Client: The target is the CID domain of Arabidopsis thaliana Protein HUA2-LIKE 2: DVQSTRESYEDALCSLVRTKESIGRATCLAMDLMKFGVSAKAMEILAHTLESESNLKRRVDLFFLVDSIAQCSKGLKGDTGCVYLSAIQVILPRLLAAAVPAGATTQENRKQCLKVLKLWLERRILPESIVRHHIRELDSHS

The starting minibinder is: SESEKKALELVKKLFALRDEYMVADDDEAKKKSLQNQMIDLVDDPENKKLLKGYLDETDDILSIIAMILIEFIVKAGKEAQQ

A model of the two together, with the target as the first chain:
Amino acid sequence: DVQSTRESYEDALCSLVRTKESIGRATCLAMDLMKFGVSAKAMEILAHTLESESNLKRRVDLFFLVDSIAQCSKGLKGDTGCVYLSAIQVILPRLLAAAVPAGATTQENRKQCLKVLKLWLERRILPESIVRHHIRELDSHS
Amino acid sequence: SESEKKALELVKKLFALRDEYMVADDDEAKKKSLQNQMIDLVDDPENKKLLKGYLDETDDILSIIAMILIEFIVKAGKEAQQ
């Protein structure tokens, strides 16, 4: 049911590590939440988790989960809504601000997020002008 | 090692198929062909061992996410075939 899936998703975010199994599981749970019609809530939970995370390396890992969700959503092709791509596009400024917080020690976060955004250009994940805007924003803060 | 070389060749082939798939847009016949090629590669038992070895040794997150996407595409293709 939707409540059980949401709880599993929250647990997967809390315990997220840089493995195919961990990121893959969280991605599949996000896709299940989309099937329940609550993808906006799933992205809100992810954004909140990212904003609340004190560890800079974990913030990057959570942004890698955003990337996984985005790429797998693009691969679905057949969904009429492209629901996660639209949701990510709307909250991308918030996600990036959380993934690359202000401060002297965030250059690795910036580098990794730029790498993801440049890949999004190559793979046509989001509209080119949107992605280029965010690349420029990240570059202007360094 | 020979096993590591085989794994890298397999990964390179899978990533190229994934790249073509992601930009094939509305060419459904091409997407299906690419999807079937990925299925054939991933379902080979020897290739499964090679991919596991590669993933156990890599901490390259872009490669990890590429493999997640490939497995997602493979699963979707298998469900369509029954």
């Amino acid at each position: 049911d939707v409540q059980s899936t949401r709880e599993s998703y929250e647990d997967a975010l809390c315990s997220l590590v840089r493995t195919k199994e961990s990121i893959g599981r969280a991605t599949c749970l996000a896709m299940d939440l989309m099937k329940f019609g609550v993808s906006a809530k799933a992205m809100e939970i992810l954004a909140h988790t990212l904003e609340s995370e004190s560890n800079l390396k974990r913030r990057v890992d959570l942004f890698f989960l955003v990337d996984s969700i985005a790429q797998c959503s693009k691969g679905l092709k057949g969904d009429t809504g492209c629901v996660y791509l639209s949701a990510i596009q709307v909250i991308l400024p918030r996600l990036l601000a959380a993934a690359v917080p202000a401060g002297a020690t965030t250059q690795e976060n910036r580098k990794q997020c730029l790498k993801v955004l440049k890949l999004w250009l190559e793979r046509r994940i989001l509209p080119e002008s949107i992605v280029r805007h965010h690349i420029r924003e990240l570059d202007s803060h360094s | 090692s020979e096993s590591e070389k085989k794994a890298l060749e397999l990964v390179k082939k899978l990533f190229a198929l994934r790249d073509e798939y992601m930009v094939a847009d509305d060419d459904e016949a091409k997407k299906k062909s690419l999807q079937n090629q990925m299925i054939d590669l991933v379902d080979d038992p020897e290739n499964k061992k090679l991919l596991k070895g590669y993933l156990d040794e890599t901490d390259d997150i872009l490669s990890i996410i590429a493999m997640i996407l490939i497995e997602f595409i493979v699963k979707a293709g298998k469900e369509a075939q029954q």

Consultant: All structures and binding outcomes here are computed predictions, not laboratory measurements.

Client: The first step is Leu62Trp/Ile65Ser/Phe72Val. In binder helix 4, Leu62 touches target Lys115 and Leu119, Ile65 touches target Phe64, Asp67 and Ser68, and Phe72 touches target Cys72. Is the interaction likely to be reinforced?

Consultant: Yes, it is predicted to be, and this becomes the current lead. Trp62 adds target Phe64 and Val116, Val72 adds target Leu76, and Ser65 only grazes target Asp67. Wider hydrophobic coverage may help, but no single substitution can take the credit.

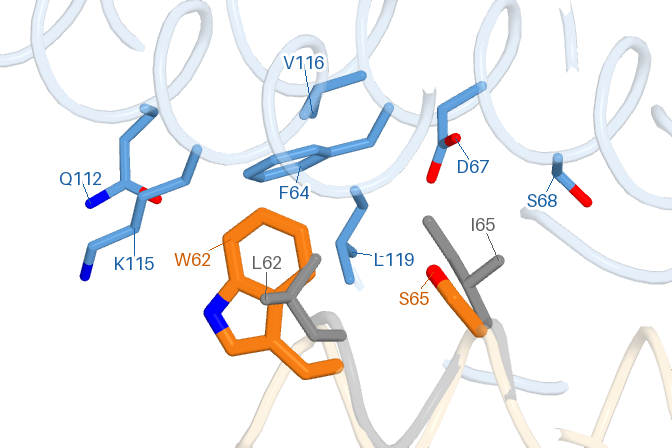
Leu62Trp/Ile65Ser, with old side chains gray, new ones orange and target residues blue, including Phe64, Asp67 and Val116. The close-ups each come from a single predicted structure, whose polar contacts are dashed; only those that persist from model to model count as bonds in the text.

Client: Binder Ile68 rests against target Lys20, Ile23 and Gly24. Would Ile68Leu outcompete the current lead?

Consultant: No, it is predicted to lose badly. Leucine keeps the latter two contacts but leaves target Lys20, which also loses its salt bridge to binder Glu71. Shape seems to matter here beyond hydrophobicity.

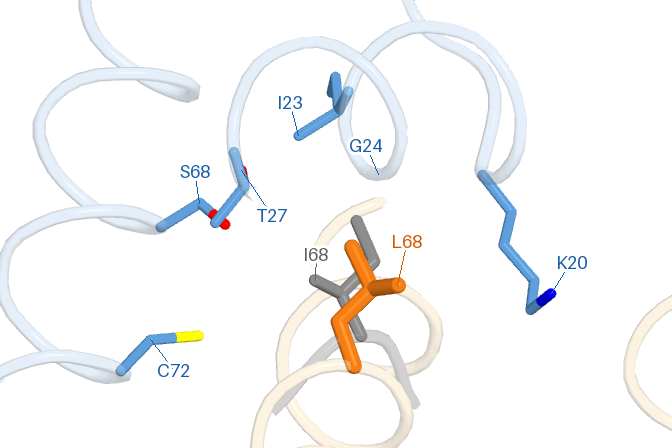
Ile68Leu with target Lys20, Ile23 and Gly24.

Client: Binder Ser3 has no stable contact, Arg18 sits near the like-charged target Arg123, and Lys31 grazes target Lys77. How would Ser3Glu/Arg18Phe/Lys31Ile fare?

Consultant: Far worse, by prediction. Phe18 lies against target Arg123, while the other two positions gain nothing. Removing a repulsion looks helpful, so these contacts don't explain the drop.

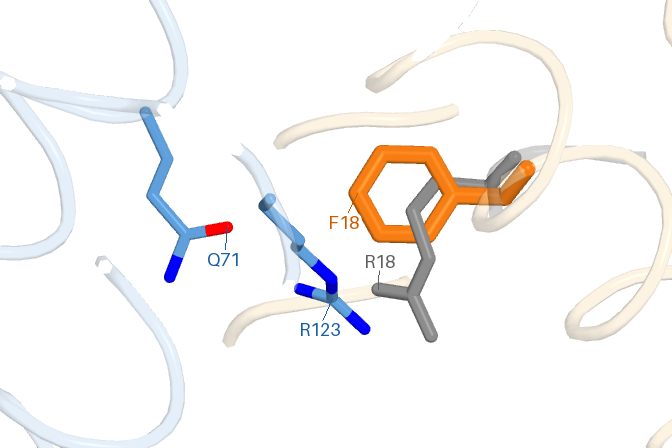
Arg18Phe with target Gln71 and Arg123.

Client: Is Asp19Leu/Ile61Tyr/Ile68Asn likely to strengthen binding? Binder Asp19 pairs with target Arg123, Ile61 touches target Arg18 and Phe64, and Ile68 covers the target's Ile23 patch.

Consultant: No, binding is expected to weaken greatly. Tyr61 adds hydrogen bonds to target Asp67 and the Phe64 backbone, but Leu19 loses the salt bridge, and Asn68 trades its packing for a hydrogen bond to the target's Lys20 backbone. The losses probably outweigh the gains.

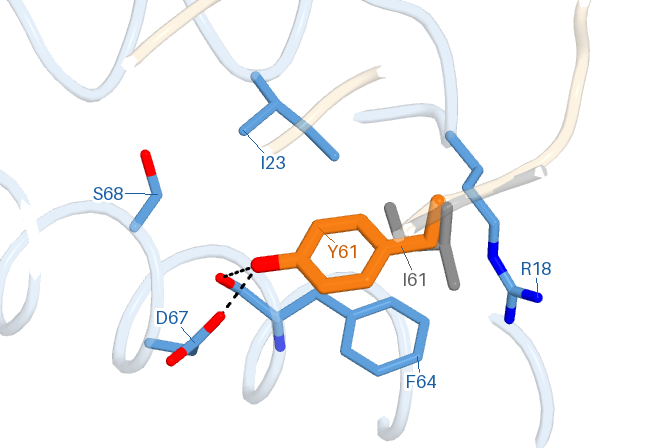
Ile61Tyr with target Arg18, Ile23, Phe64 and Asp67.

Client: Binder Val72 sits on target Cys72 and Leu76. Would Val72Asp beat the current lead?

Consultant: No, it is predicted to fall far behind. Aspartate loses target Leu76, and binder Tyr21 leaves target Gly75. Placing a charge against this nonpolar patch is probably costly.

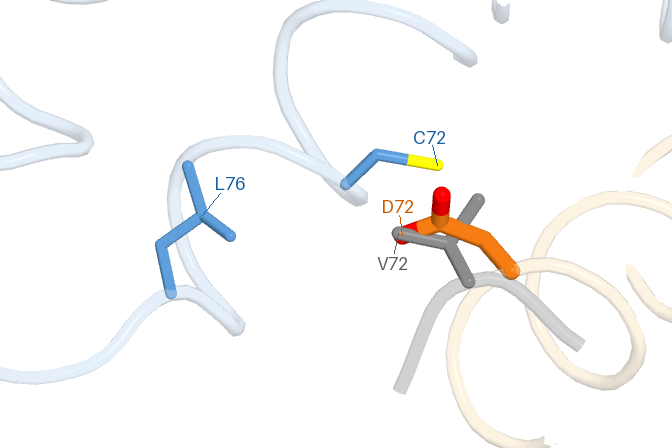
Val72Asp with target Cys72 and Leu76.

Client: Binder Ala29 has no stable contact, Lys31 grazes target Lys77, and Trp62 spans target Phe64, Lys115, Val116 and Leu119. How would Ala29Glu/Lys31Gln/Trp62Asp do?

Consultant: It is modelled as on par, so the current lead stays. Asp62 forms a salt bridge with target Lys115, Gln31 meets target Lys77, and binder Asp25 pairs with that same Lys77. Charge pairs may offset the lost packing.

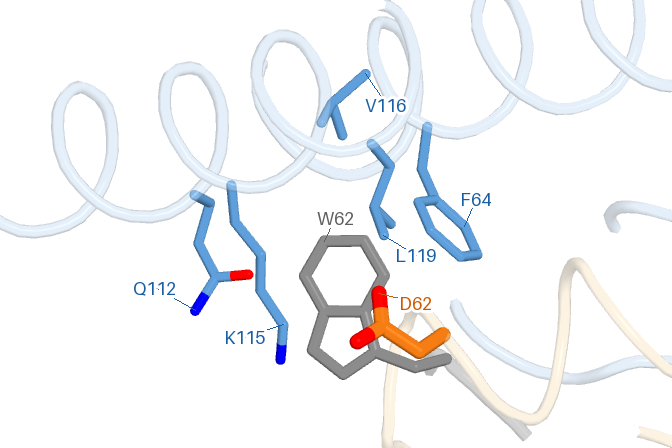
Trp62Asp with target Phe64, Lys115 and Leu119.

Client: Binder Val23 holds target Arg124, Ile64 touches target Thr19 and Lys20, and Glu71 pairs with that lysine. Is Val23Gln/Ile64Tyr/Glu71Tyr likely to reinforce the interaction?

Consultant: No, the prediction is that it severely undermines it. The binder's placement becomes too uncertain to read contacts. Tyr71 cannot form the salt bridge, but the cause remains unresolved.

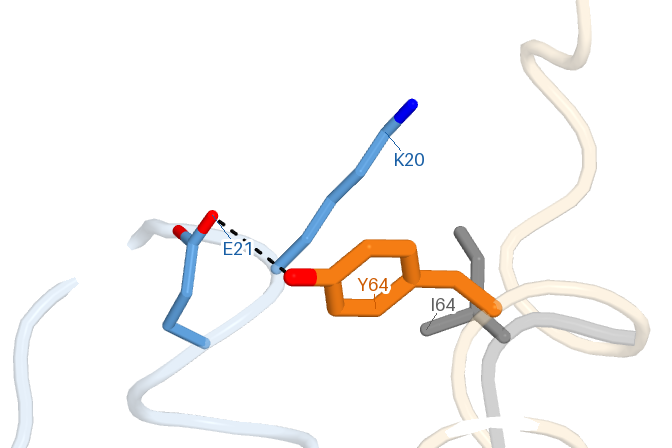
Ile64Tyr with target Lys20 and Glu21, the old binder overlaid on the new pose.

Client: Binder Met22 touches target Gln71, Lys74, Gly75 and Arg123, Val23 holds target Arg124, and Val72 covers target Cys72 and Leu76. Would Met22Leu/Val23Thr/Val72Met win out?

Consultant: No, it is expected to lose heavily. Met72 adds target Met31, but Leu22 keeps only target Arg123, and Thr23 has no lasting contact. A looser grip by binder helix 1 is a plausible cause.

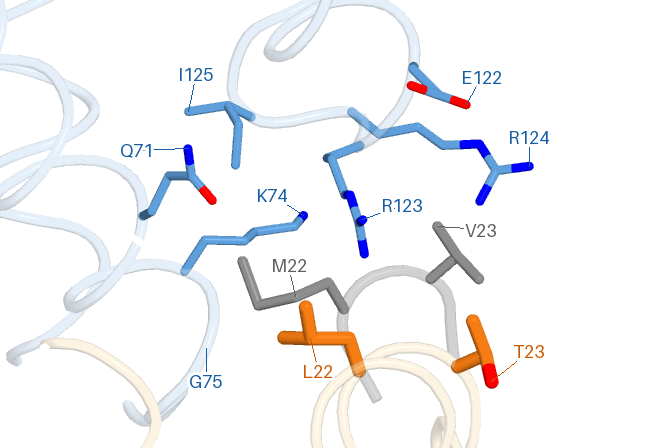
Met22Leu/Val23Thr with target Gln71, Lys74, Arg123 and Arg124.

Client: Binder Leu69 contacts target Gln71 and Cys72. How would Leu69Ala compare?

Consultant: It is predicted to be about level, and isn't kept. Alanine just brushes target Cys72, while binder Ser65 hydrogen-bonds to target Asp67 and binder Ile73 reaches target Gly75, perhaps compensating.

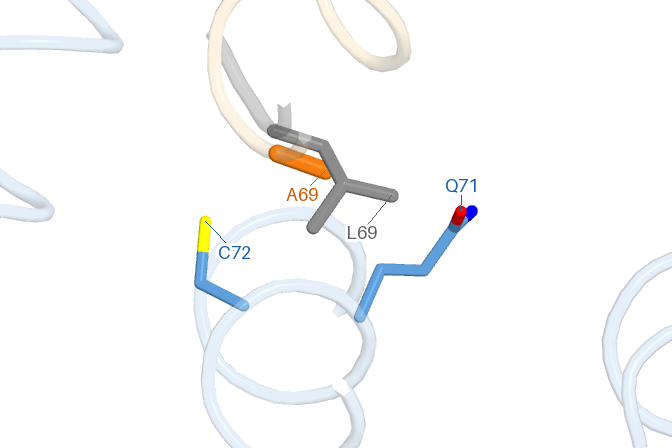
Leu69Ala with target Gln71 and Cys72.

Client: Is Arg18Tyr, replacing the binder's positive charge near target Arg123, likely to tighten binding?

Consultant: No, predicted binding is far weaker. Tyr18 hydrogen-bonds to target Gln71 and Arg123, but binder Tyr21 loses target Gly75 and binder Met22 loses target Gln71. The local gain may come at its neighbours' expense.

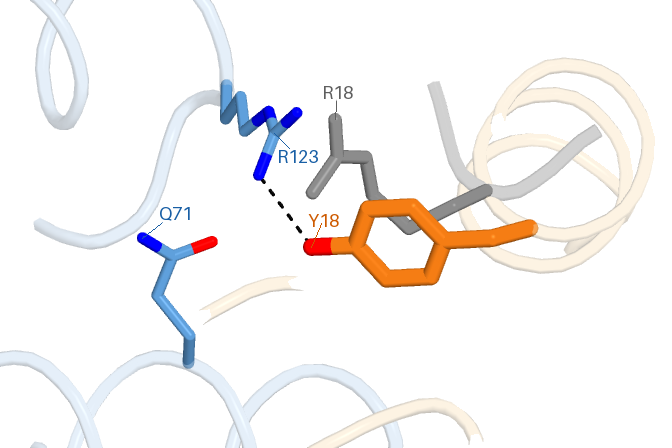
Arg18Tyr with target Gln71 and Arg123.

Client: Would Ile68Gln, at the binder position covering target Lys20, Ile23 and Gly24, outcompete the current lead?

Consultant: No, it is predicted to lose by a wide margin. No reliable arrangement emerges, so I can only infer that a polar amide suits this patch poorly.

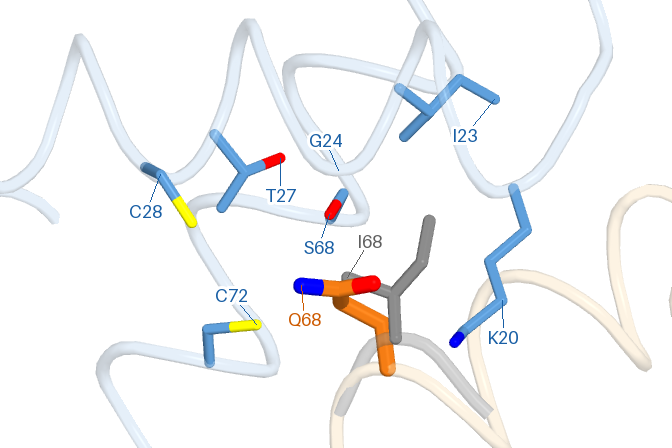
Ile68Gln with target Lys20, Ile23, Gly24 and Thr27.

Client: How would Met22Gln/Trp62Asn/Ile68Trp fare? The old binder residues cover the target's Lys74, Phe64 and Ile23 patches, respectively.

Consultant: Worse, in the prediction. The binder shifts: Trp68 lies on target Thr27, Gln71 and Cys72 and hydrogen-bonds to target Ser68, Gln22 moves to target Gly78, and Asn62 hardly reaches target Leu119. Bulk at 68 may drive the shift, though this step doesn't isolate it.

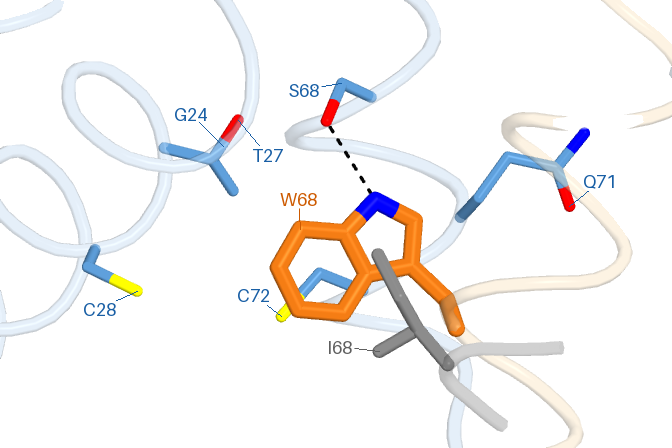
Ile68Trp with target Thr27, Ser68, Gln71 and Cys72, the old binder overlaid on the new pose.

Client: Is Trp62Asp alone likely to reinforce the interaction? It removes the ring lying across target Phe64, Lys115, Val116 and Leu119.

Consultant: No, predicted binding is about unchanged, and the current lead stays. Asp62 keeps target Leu119 and pairs with target Arg123, while binder Asp60 pairs with target Lys115. This mixed nonpolar and basic surface seems to accept either a ring or an acid.

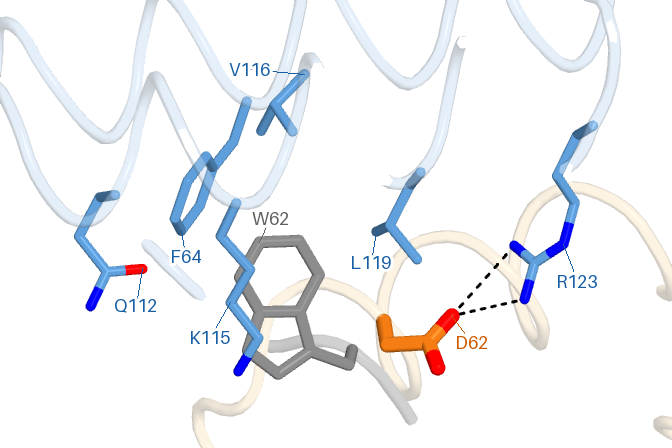
Trp62Asp with target Lys115, Leu119 and Arg123.

Client: Binder Leu55 touches target Lys20, Ser65 grazes target Asp67, and Leu69 meets target Gln71 and Cys72. Would Leu55Trp/Ser65Arg/Leu69Asn come out ahead?

Consultant: No, the prediction is that it probably loses. Trp55 keeps target Lys20 and Arg65 forms a salt bridge with target Asp67, but Asn69 loses target Gln71. Binder Met22, Trp62 and Ile64 also shed packing, which may outweigh the new bridge.

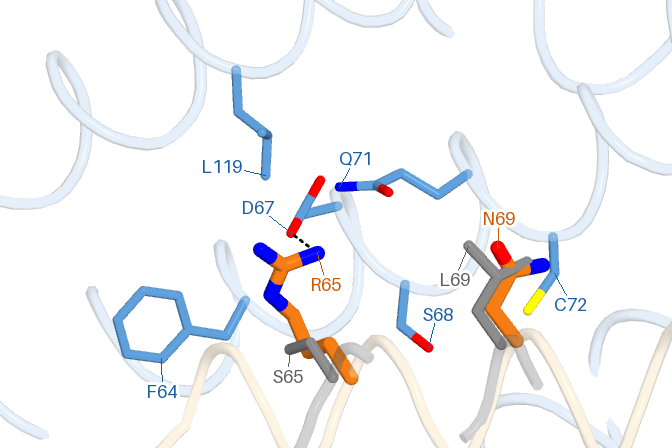
Ser65Arg/Leu69Asn with target Asp67, Gln71 and Cys72.

Client: Binder Arg18 is near target Arg123, Tyr21 touches target Gly75 and hydrogen-bonds to its backbone, and Leu69 meets target Gln71 and Cys72. How would Arg18Tyr/Tyr21Phe/Leu69Ala fare?

Consultant: Better, by prediction, and it becomes the current lead. Tyr18 hydrogen-bonds to target Gln71 and rests on target Arg123, Phe21 keeps the packing without the hydrogen bond, and Ala69 touches target Gln71. Binder Ile73 gains target Gly75. Alone, Arg18Tyr is far worse and Leu69Ala neutral, so context matters: the smaller residues at 21 and 69 may help accommodate Tyr18.

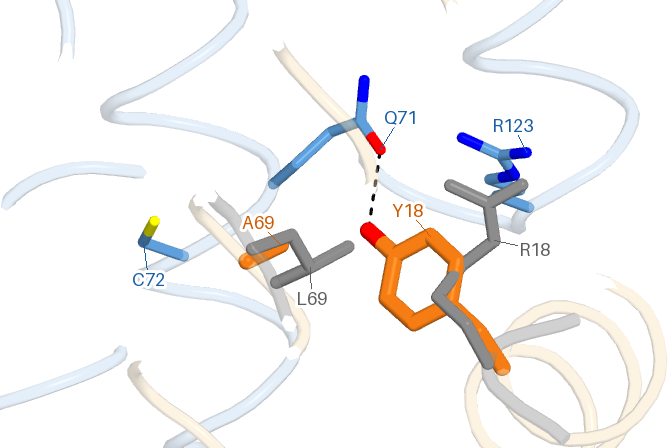
Arg18Tyr/Leu69Ala with target Gln71, Cys72 and Arg123.

Client: Binder Tyr54 has no stable contact, Trp62 still covers the target's Phe64 patch, and Ala66 brushes target Arg123. Is Tyr54Phe/Trp62Asp/Ala66Ser likely to strengthen binding?

Consultant: No, it is expected to stay about as it is, so these aren't carried forward. Phe54 remains uninvolved, while target Arg123 pairs with Asp62 and hydrogen-bonds to Ser66. Polar contacts again seem to replace the ring's packing.

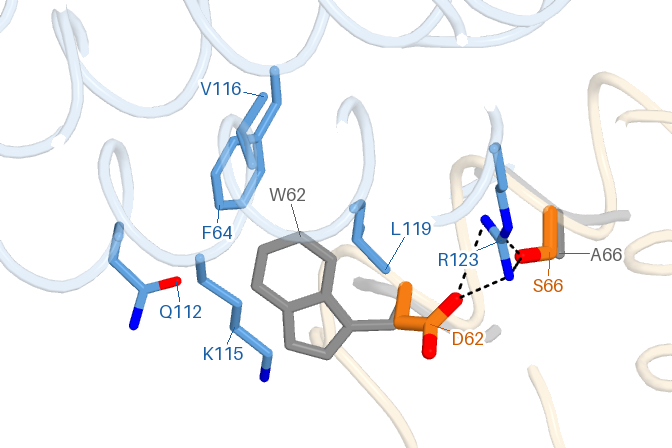
Trp62Asp/Ala66Ser with target Phe64, Leu119 and Arg123.

Client: Binder Ser65 only skims target Asp67 and Gln71. Would Ser65Ile outcompete the current lead?

Consultant: Yes, it is predicted to win slightly, and is kept. Isoleucine restores the starting contacts with target Phe64, Asp67 and Ser68, probably filling space that serine leaves empty. A winning combination can thus include a substitution worth undoing.

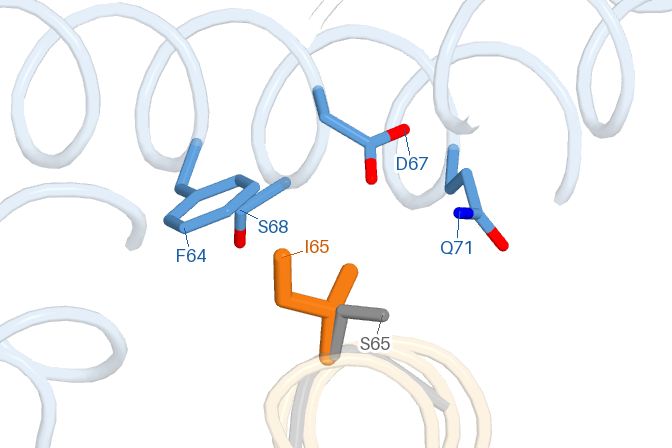
Ser65Ile with target Phe64, Asp67, Ser68 and Gln71.

Client: Which design is best overall?

Consultant: The one carrying Arg18Tyr/Tyr21Phe/Leu62Trp/Leu69Ala/Phe72Val, predicted to bind far better than the start: SESEKKALELVKKLFALYDEFMVADDDEAKKKSLQNQMIDLVDDPENKKLLKGYLDETDDIWSIIAMIAIEVIVKAGKEAQQ

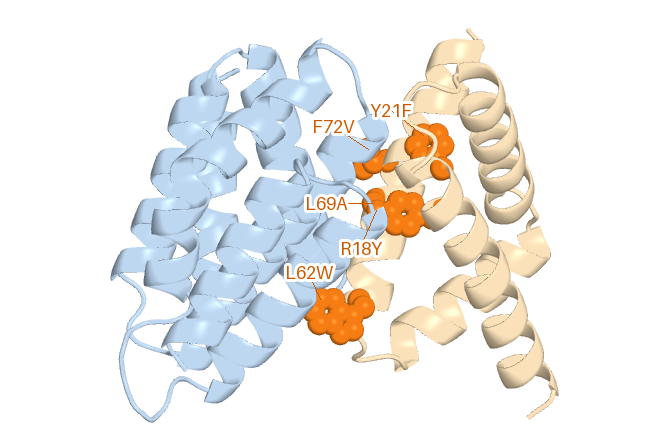
The final complex, target pale blue and binder pale orange, with side chains differing from the start as orange spheres.

Client: What does this target want from a binder?

Consultant: The predictions favor a hydrophobic face on binder helix 4: Ile68 on target Ile23 and Gly24, Ile65 by target Phe64, and Val72 on target Cys72 and Leu76. Position 62 accepts tryptophan or aspartate, and alanine suffices at 69.

On binder helix 1, they favor Met22 across target Gln71, Lys74 and Arg123, Val23 on target Arg124, and Tyr18 when accompanied by Phe21 and Ala69. Binder acids complement the target's positive charges: Asp19 pairs with target Arg123, Asp25 with target Lys74 and Arg124, and Glu71 with target Lys20.

They disfavor replacing binder Ile68, even with leucine, putting an acid at 72, or introducing Tyr18 alone. Changes at binder 19, 22, 23, 61, 64 and 71 also fare poorly, though they appear only in combinations, so their individual importance is less certain.